# Designing a minibinder against LexA

The target is the repressor LexA from Bacillales: MCLDVSKLNKKEVSKIAEYSFGKKLKALRTSMNLTQEGLAKALNTKYGTNFNKGMISKWENDKEEPRIDSVRYIADFFGMSLDEILGLKDNELSMYEVINKDFSNITNIPIVGTIAAGQPILAEQNIEGYMPILSSFLNKHKEYFYLKVKGNSMNLEFPEGSYVLVERTSTVENGSIAVVLVNGYEATVKKVSINKNIITLIPMSNDPSYQPQIYDIMKDEVKIIGKVVQAVKIY

The starting binder, 71 residues long: DAAEQAALLIAQVVRVFSRTDDGRRRGHFRAFVKIDGRSFDAEIVRADDDGSVLRVRVTEFRNFREFARRR

Structure prediction before any mutation:
Amino acid sequence: MCLDVSKLNKKEVSKIAEYSFGKKLKALRTSMNLTQEGLAKALNTKYGTNFNKGMISKWENDKEEPRIDSVRYIADFFGMSLDEILGLKDNELSMYEVINKDFSNITNIPIVGTIAAGQPILAEQNIEGYMPILSSFLNKHKEYFYLKVKGNSMNLEFPEGSYVLVERTSTVENGSIAVVLVNGYEATVKKVSINKNIITLIPMSNDPSYQPQIYDIMKDEVKIIGKVVQAVKIY
Amino acid sequence: DAAEQAALLIAQVVRVFSRTDDGRRRGHFRAFVKIDGRSFDAEIVRADDDGSVLRVRVTEFRNFREFARRR
Repeated sequence: MCLDVSKLNKKEVSKIAEYSFGKKLKALRTSMNLTQEGLAKALNTKYGTNFNKGMISKWENDKEEPRIDSVRYIADFFGMSLDEILGLKDNELSMYEVINKDFSNITNIPIVGTIAAGQPILAEQNIEGYMPILSSFLNKHKEYFYLKVKGNSMNLEFPEGSYVLVERTSTVENGSIAVVLVNGYEATVKKVSINKNIITLIPMSNDPSYQPQIYDIMKDEVKIIGKVVQAVKIY
Repeated sequence: DAAEQAALLIAQVVRVFSRTDDGRRRGHFRAFVKIDGRSFDAEIVRADDDGSVLRVRVTEFRNFREFARRR
């Protein structure tokens, strides 16, 4: 496979030269269904600035370039880096408008604090709360719960304190992230590698003190509780 | 799609948990969401006074370090 460097360089140069901050600002503002006055007021409310409709209009029509501090406020407001809002990097931003009717088919998924051998997972004393999910995001033939992640053994995949959505199953594909019980201890979240009767629990951590654990399904007491299909952490 | 799922998840969490025992009234919520191996930063950037309409920004990123750098 041969890459044409001259075409790549020309495309990159043309992209920079054709960029308009004003067009970008207008696209971002309209995607949020804001008027120019509305954007100015929102910025002022959040940052204590003194923007007005006239400033926004001049910027959007390329009649005036904003000061760098104004660009920094605008970038922060839209959750973009300076590279993104200045057209040096592709924008992967999506905007959604969510209304009450979007929640007509909700399943409340229990949040479980611990999983131990010999106890029903969904016993009342184990349930710490519920998280609503649209029913259409779930498989109707599967059972689900959330588990709060403790410790740092998976911090390359999701932050400590994340909630993981667990799809109840006794088997998973090789490479899945799963909840596993070992020898009656509390369940743990790990990446799983399975080769015949050998199951390896692989931490995904920047802490080298976490090491893979290897078990023989025929000799050791090891049980897959379910597959992790989602992770979420609210800040 | 997964990005839409992330937006709906944070919006629902806000509607359910905005008045929790934590005592925090939040007009601004942000979440890390991972679905189908894809990672997202989901942020509520506007809410009506009664919370009936929420505008959610979703940005996909390739790994957790990229998400942490934006904090």

The binder's first helix lies across target Y96, F103, P132 and F137. Its first strand pairs with target A231 to Y235, and its third with target S94 to V98. All structures and binding effects here are computed, not measured, and may be mistaken. Each trial mutates the template, our best binder so far.

## The strands and the first helix

Trial 1, K34R in the first strand, scores level with the template. Arginine keeps lysine's salt bridge to target E157 and backbone bond to target A231, so either positive side chain seems to serve.

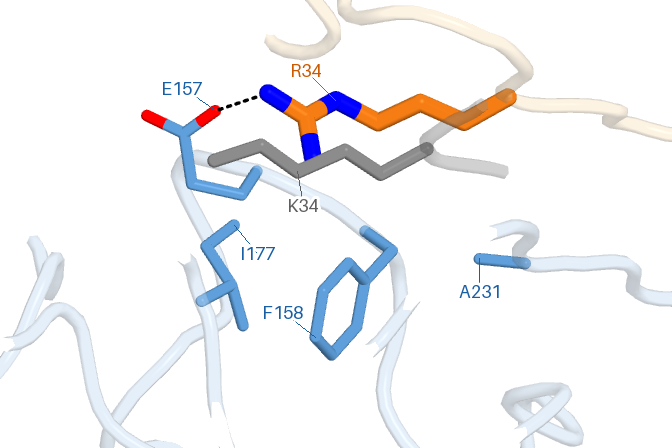
K34R near target E157 and A231, with the old side chain gray, the new orange and target residues blue. Here and below, any dashes link polar atoms that lie close in one sampled model; only those that persist from model to model count as bonds in the text.

Trial 2 makes E4A in the first helix, and the score holds steady. Alanine preserves both the packing and the backbone hydrogen bond with target Y96, neither of which needs a charge.

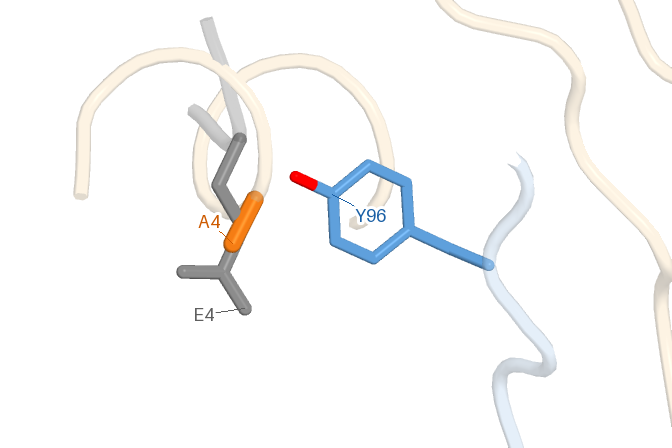
E4A beside target Y96.

In trial 3, A11D in the same helix scores below the template. Both residues touch target V98, but aspartate probably pays a price for shedding water beside that nonpolar side chain.

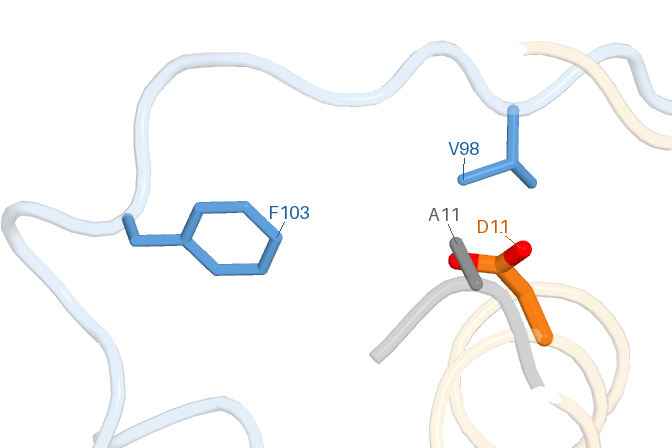
A11D with target V98 and F103.

Trial 4 combines A31Y and R55V, in the first and third strands, and scores far below the template. Tyrosine puts a bulky ring against target I234, where alanine sat. Valine gives up arginine's salt bridge to target E97 and most of its contact with target M95. Either could be costly.

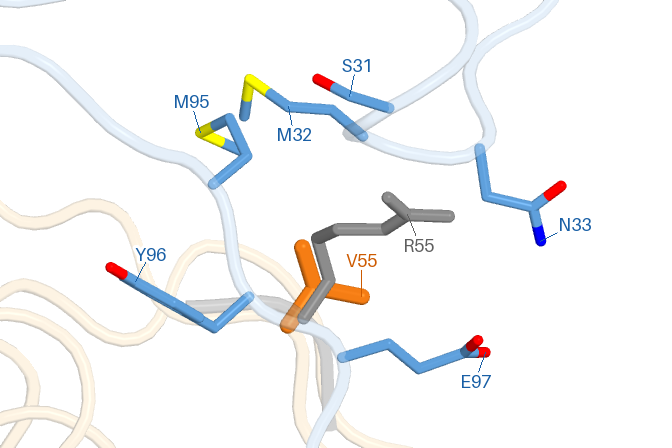
R55V near target M95, Y96 and E97.

## The loop at 52 and the flanking contacts

Trial 5, S52N in a loop, scores above the template and replaces it. Serine's backbone bonded to target N100, whereas asparagine has no lasting contact, so the gain has no local explanation. It may arise elsewhere: binder E4 and L8 now engage target K101, and binder F17 meets target M131.

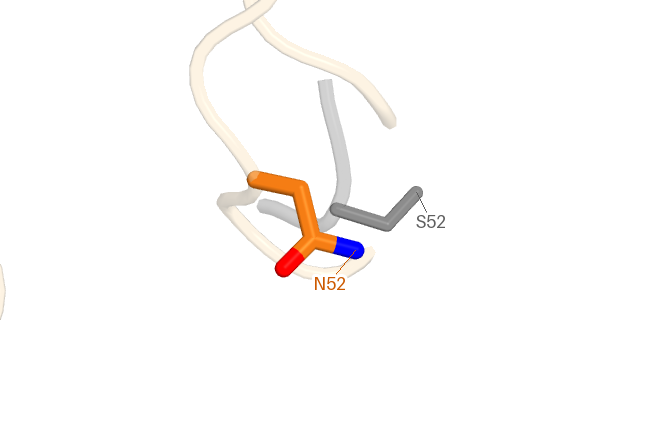
S52N, with the old binder laid onto the new pose and no target residue near enough to draw.

With F29W in the first strand, trial 6 scores about the same as the template. Phenylalanine only grazed target Y235. Tryptophan reaches target I234, but binder F17 loses hold of that residue, perhaps an even trade.

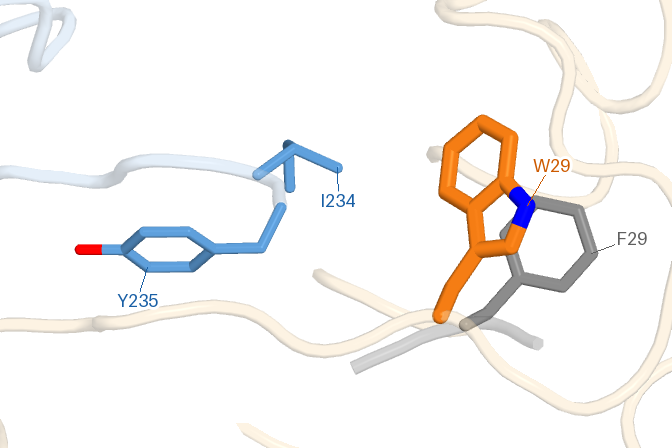
F29W with target I234 and Y235.

Trial 7 pairs R15L in the first helix with E60P in the third strand, and scores below the template. Leucine finds target F103, where arginine had no stable partner. Proline touches target E92 but loses the backbone bond to it. Since proline has no amide hydrogen, disrupted strand pairing is a plausible cause, though untested alone.

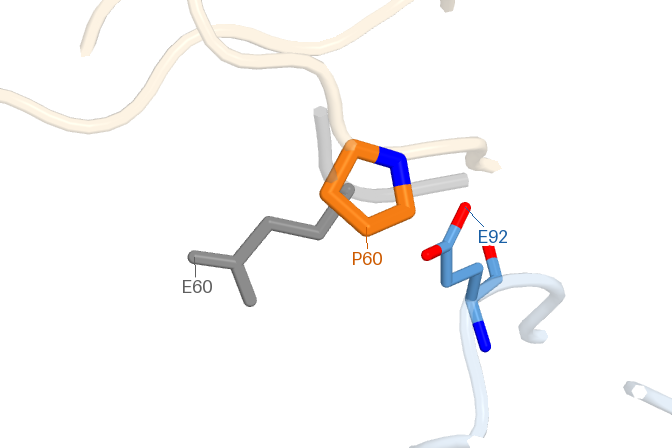
E60P beside target E92.

In trial 8, Q12L and the reversion N52S together leave the score about unchanged. In the first helix, leucine keeps glutamine's contacts with target F103 and P132 and adds I106, I133 and L134. Serine regains target N100, while the contacts with target K101 go. The effects might cancel; the template keeps N52.

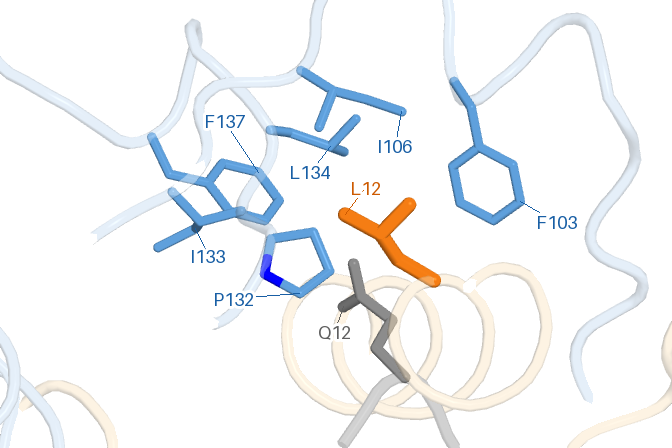
Q12L among target F103, I106, P132, I133 and L134.

Trial 9 brings L8F and A11I to the first helix and scores far below the template. No reliable bound arrangement emerges. L8 had nestled among target K101, F103, L134 and F137, and A11 against target V98. Enlarging residues a turn apart may overcrowd this face.

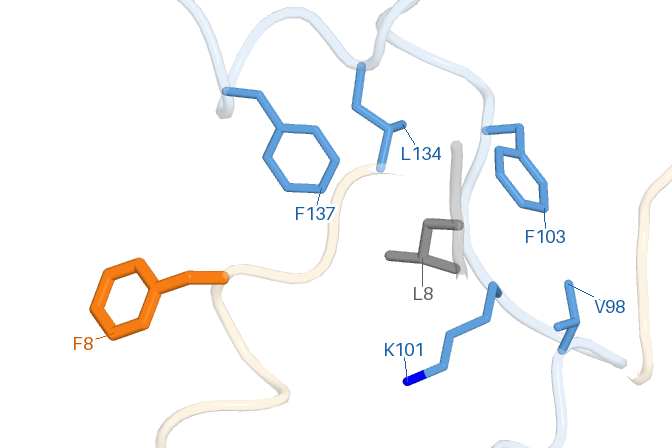
L8F, with the variant laid onto the earlier pose, near target K101, F103, L134 and F137.

## The third strand

Trial 10, L54S with V58Y, scores below the template. Both positions keep their backbone bonds, to target V98 and S94 respectively. However, serine loses leucine's contact with target I99, and although tyrosine touches target S94 and Y96, binder D1 and A3 let go of Y96. Lost nonpolar packing or crowding could be responsible.

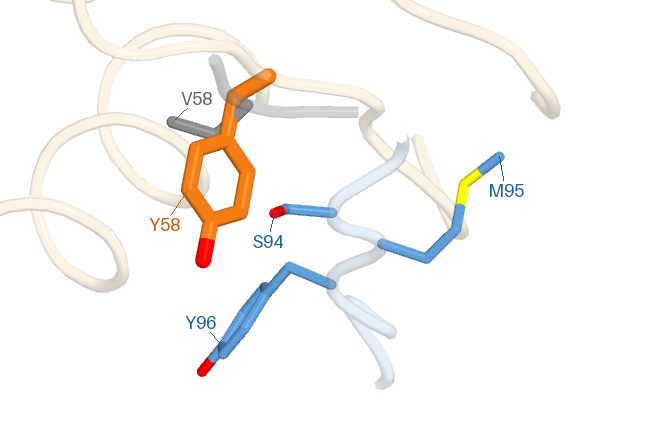
V58Y near target S94, M95 and Y96, with the old binder laid onto the new pose.

E60A, in trial 11, scores level with the template. Alanine removes a negative charge near target E92 and retains the backbone bond to it. Alongside the proline trial, this suggests the backbone matters more here than the charge.

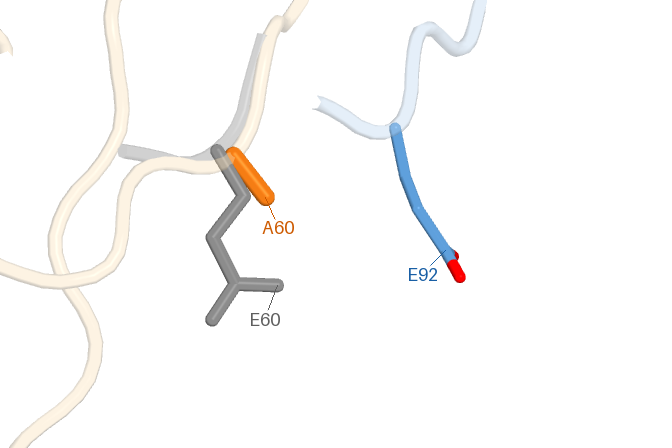
E60A beside target E92.

## Around target E157 and V232

Trial 12 introduces L9Y in the first helix and F32Y in the first strand, and scores below the template. Y9 keeps target V232, adds I133 and hydrogen-bonds to target Y146. Y32 stays on target F158 and P159 and bonds to the backbone of target E157, while binder K34 loses its own bond there. The added contacts don't explain the drop, though burying hydroxyls may cost more than they return.

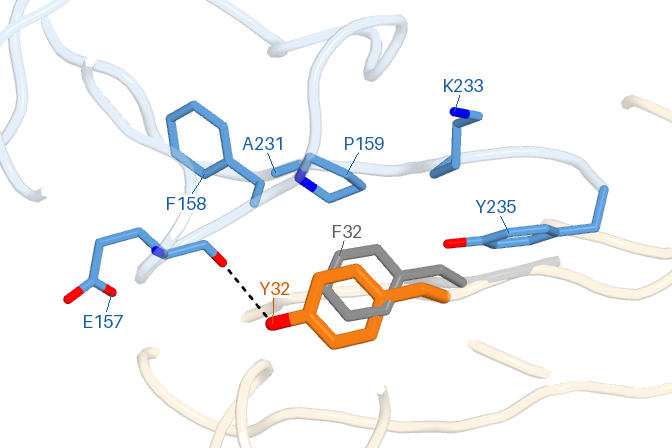
F32Y near target E157, F158 and P159.

In trial 13, A31Q scores far below the template. Alanine rested on target I234; glutamine meets target V232 instead. Tyrosine here was also part of a steep fall, so this strand position probably has room only for something small.

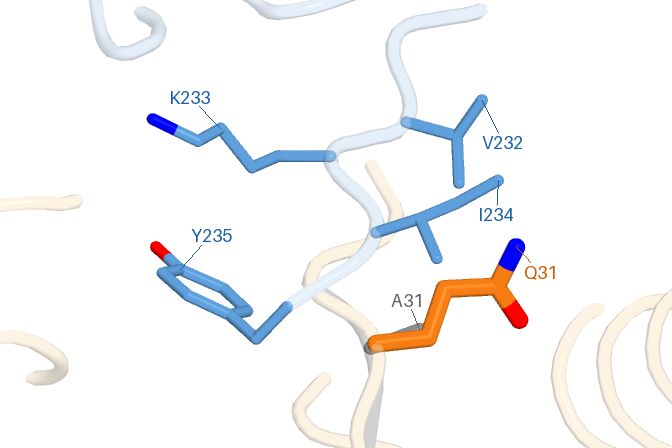
A31Q near target V232, K233 and I234.

Trial 14, K34P, scores far below the template. The model cannot place this binder with confidence. Proline offers neither lysine's charge for target E157 nor an amide hydrogen for pairing with target A231. Arginine offered both, which likely explains why it was tolerated.

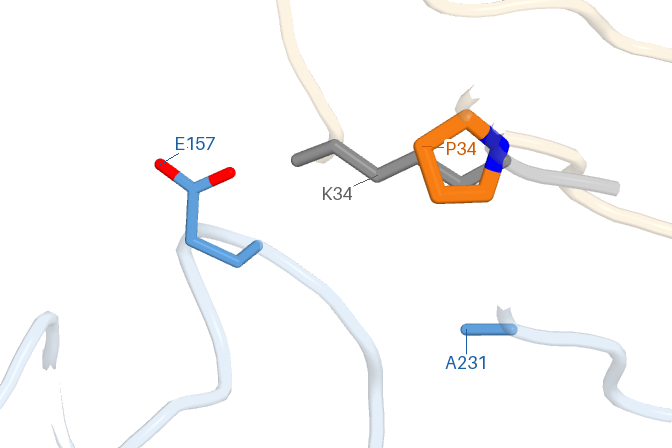
K34P with target E157 and A231.

Trial 15 joins V13L in the first helix with K34R, scores above the template and takes its place. Leucine keeps valine's contact with target M131 and trades I234 for V232. Arginine holds the salt bridge to target E157 and now packs against target A231. In the second helix, binder F64 and R65 gain contacts with target E157, while F67 and R71 leave target Y235. K34R alone was neutral on an earlier template, which points toward leucine or the combination without proving either.

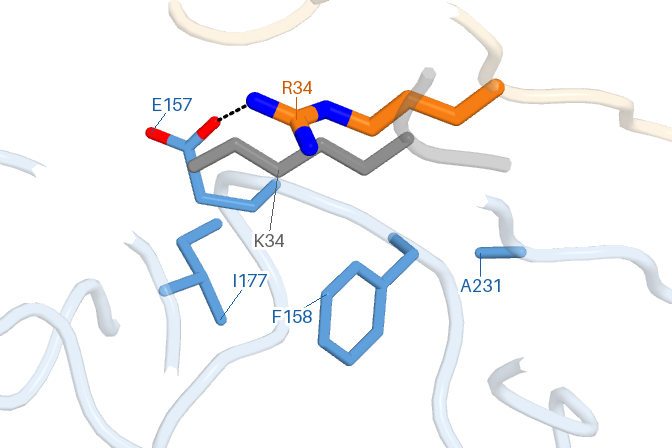
K34R with target E157, F158, I177 and A231.

Trial 16, Q12N with R57V, scores below the template. In the first helix, the shorter asparagine keeps target F103 but no longer reaches P132. In the third strand, valine touches target L93 and M95 just as arginine did. Lost reach at 12 may be the cause, but the mutations are not separated.

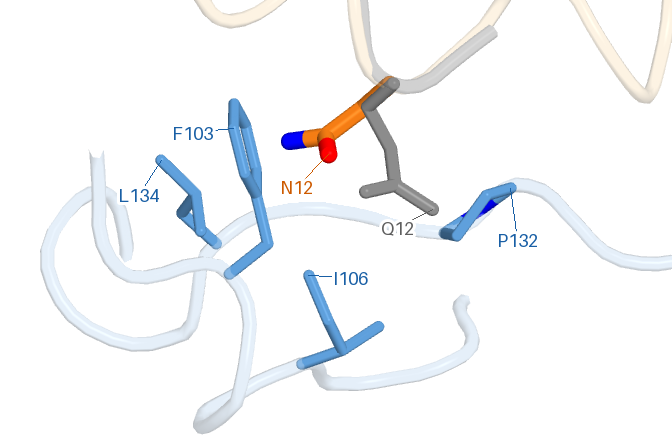
Q12N near target F103 and P132, with the old binder laid onto the new pose.

## The interface as a whole

The best design carries V13L, K34R and S52N, and scores above the start, with a confidently predicted interface: DAAEQAALLIAQLVRVFSRTDDGRRRGHFRAFVRIDGRSFDAEIVRADDDGNVLRVRVTEFRNFREFARRR

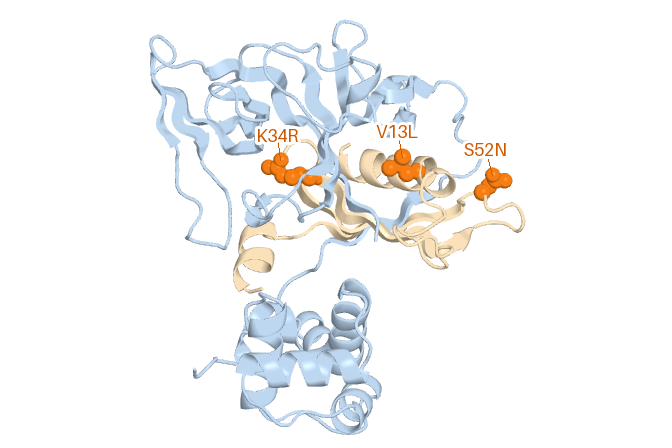
The final complex, target pale blue and binder pale orange, with changed side chains as orange spheres.

The predictions favor intact strand pairing on both sides: binder 30, 32 and 34 with target Y235, K233 and A231, and binder 54, 56 and 58 with target V98, Y96 and S94. They favor alanine at 31 and a positive side chain at 34, facing target E157. The best design also keeps F32 on target F158 and P159, L54 on target I99 and R55 by target E97, though these were mutated only in pairs.

On the first helix, the predictions favor moderate nonpolar residues at 8, 9 and 13, alanine at 11, and enough length at 12 to reach target P132. Asparagine is preferred at 52, for unclear reasons. Avoid aspartate at 11, large residues at 31 and proline in the paired strands, and be wary of extra bulk: more contacts need not mean stronger predicted binding.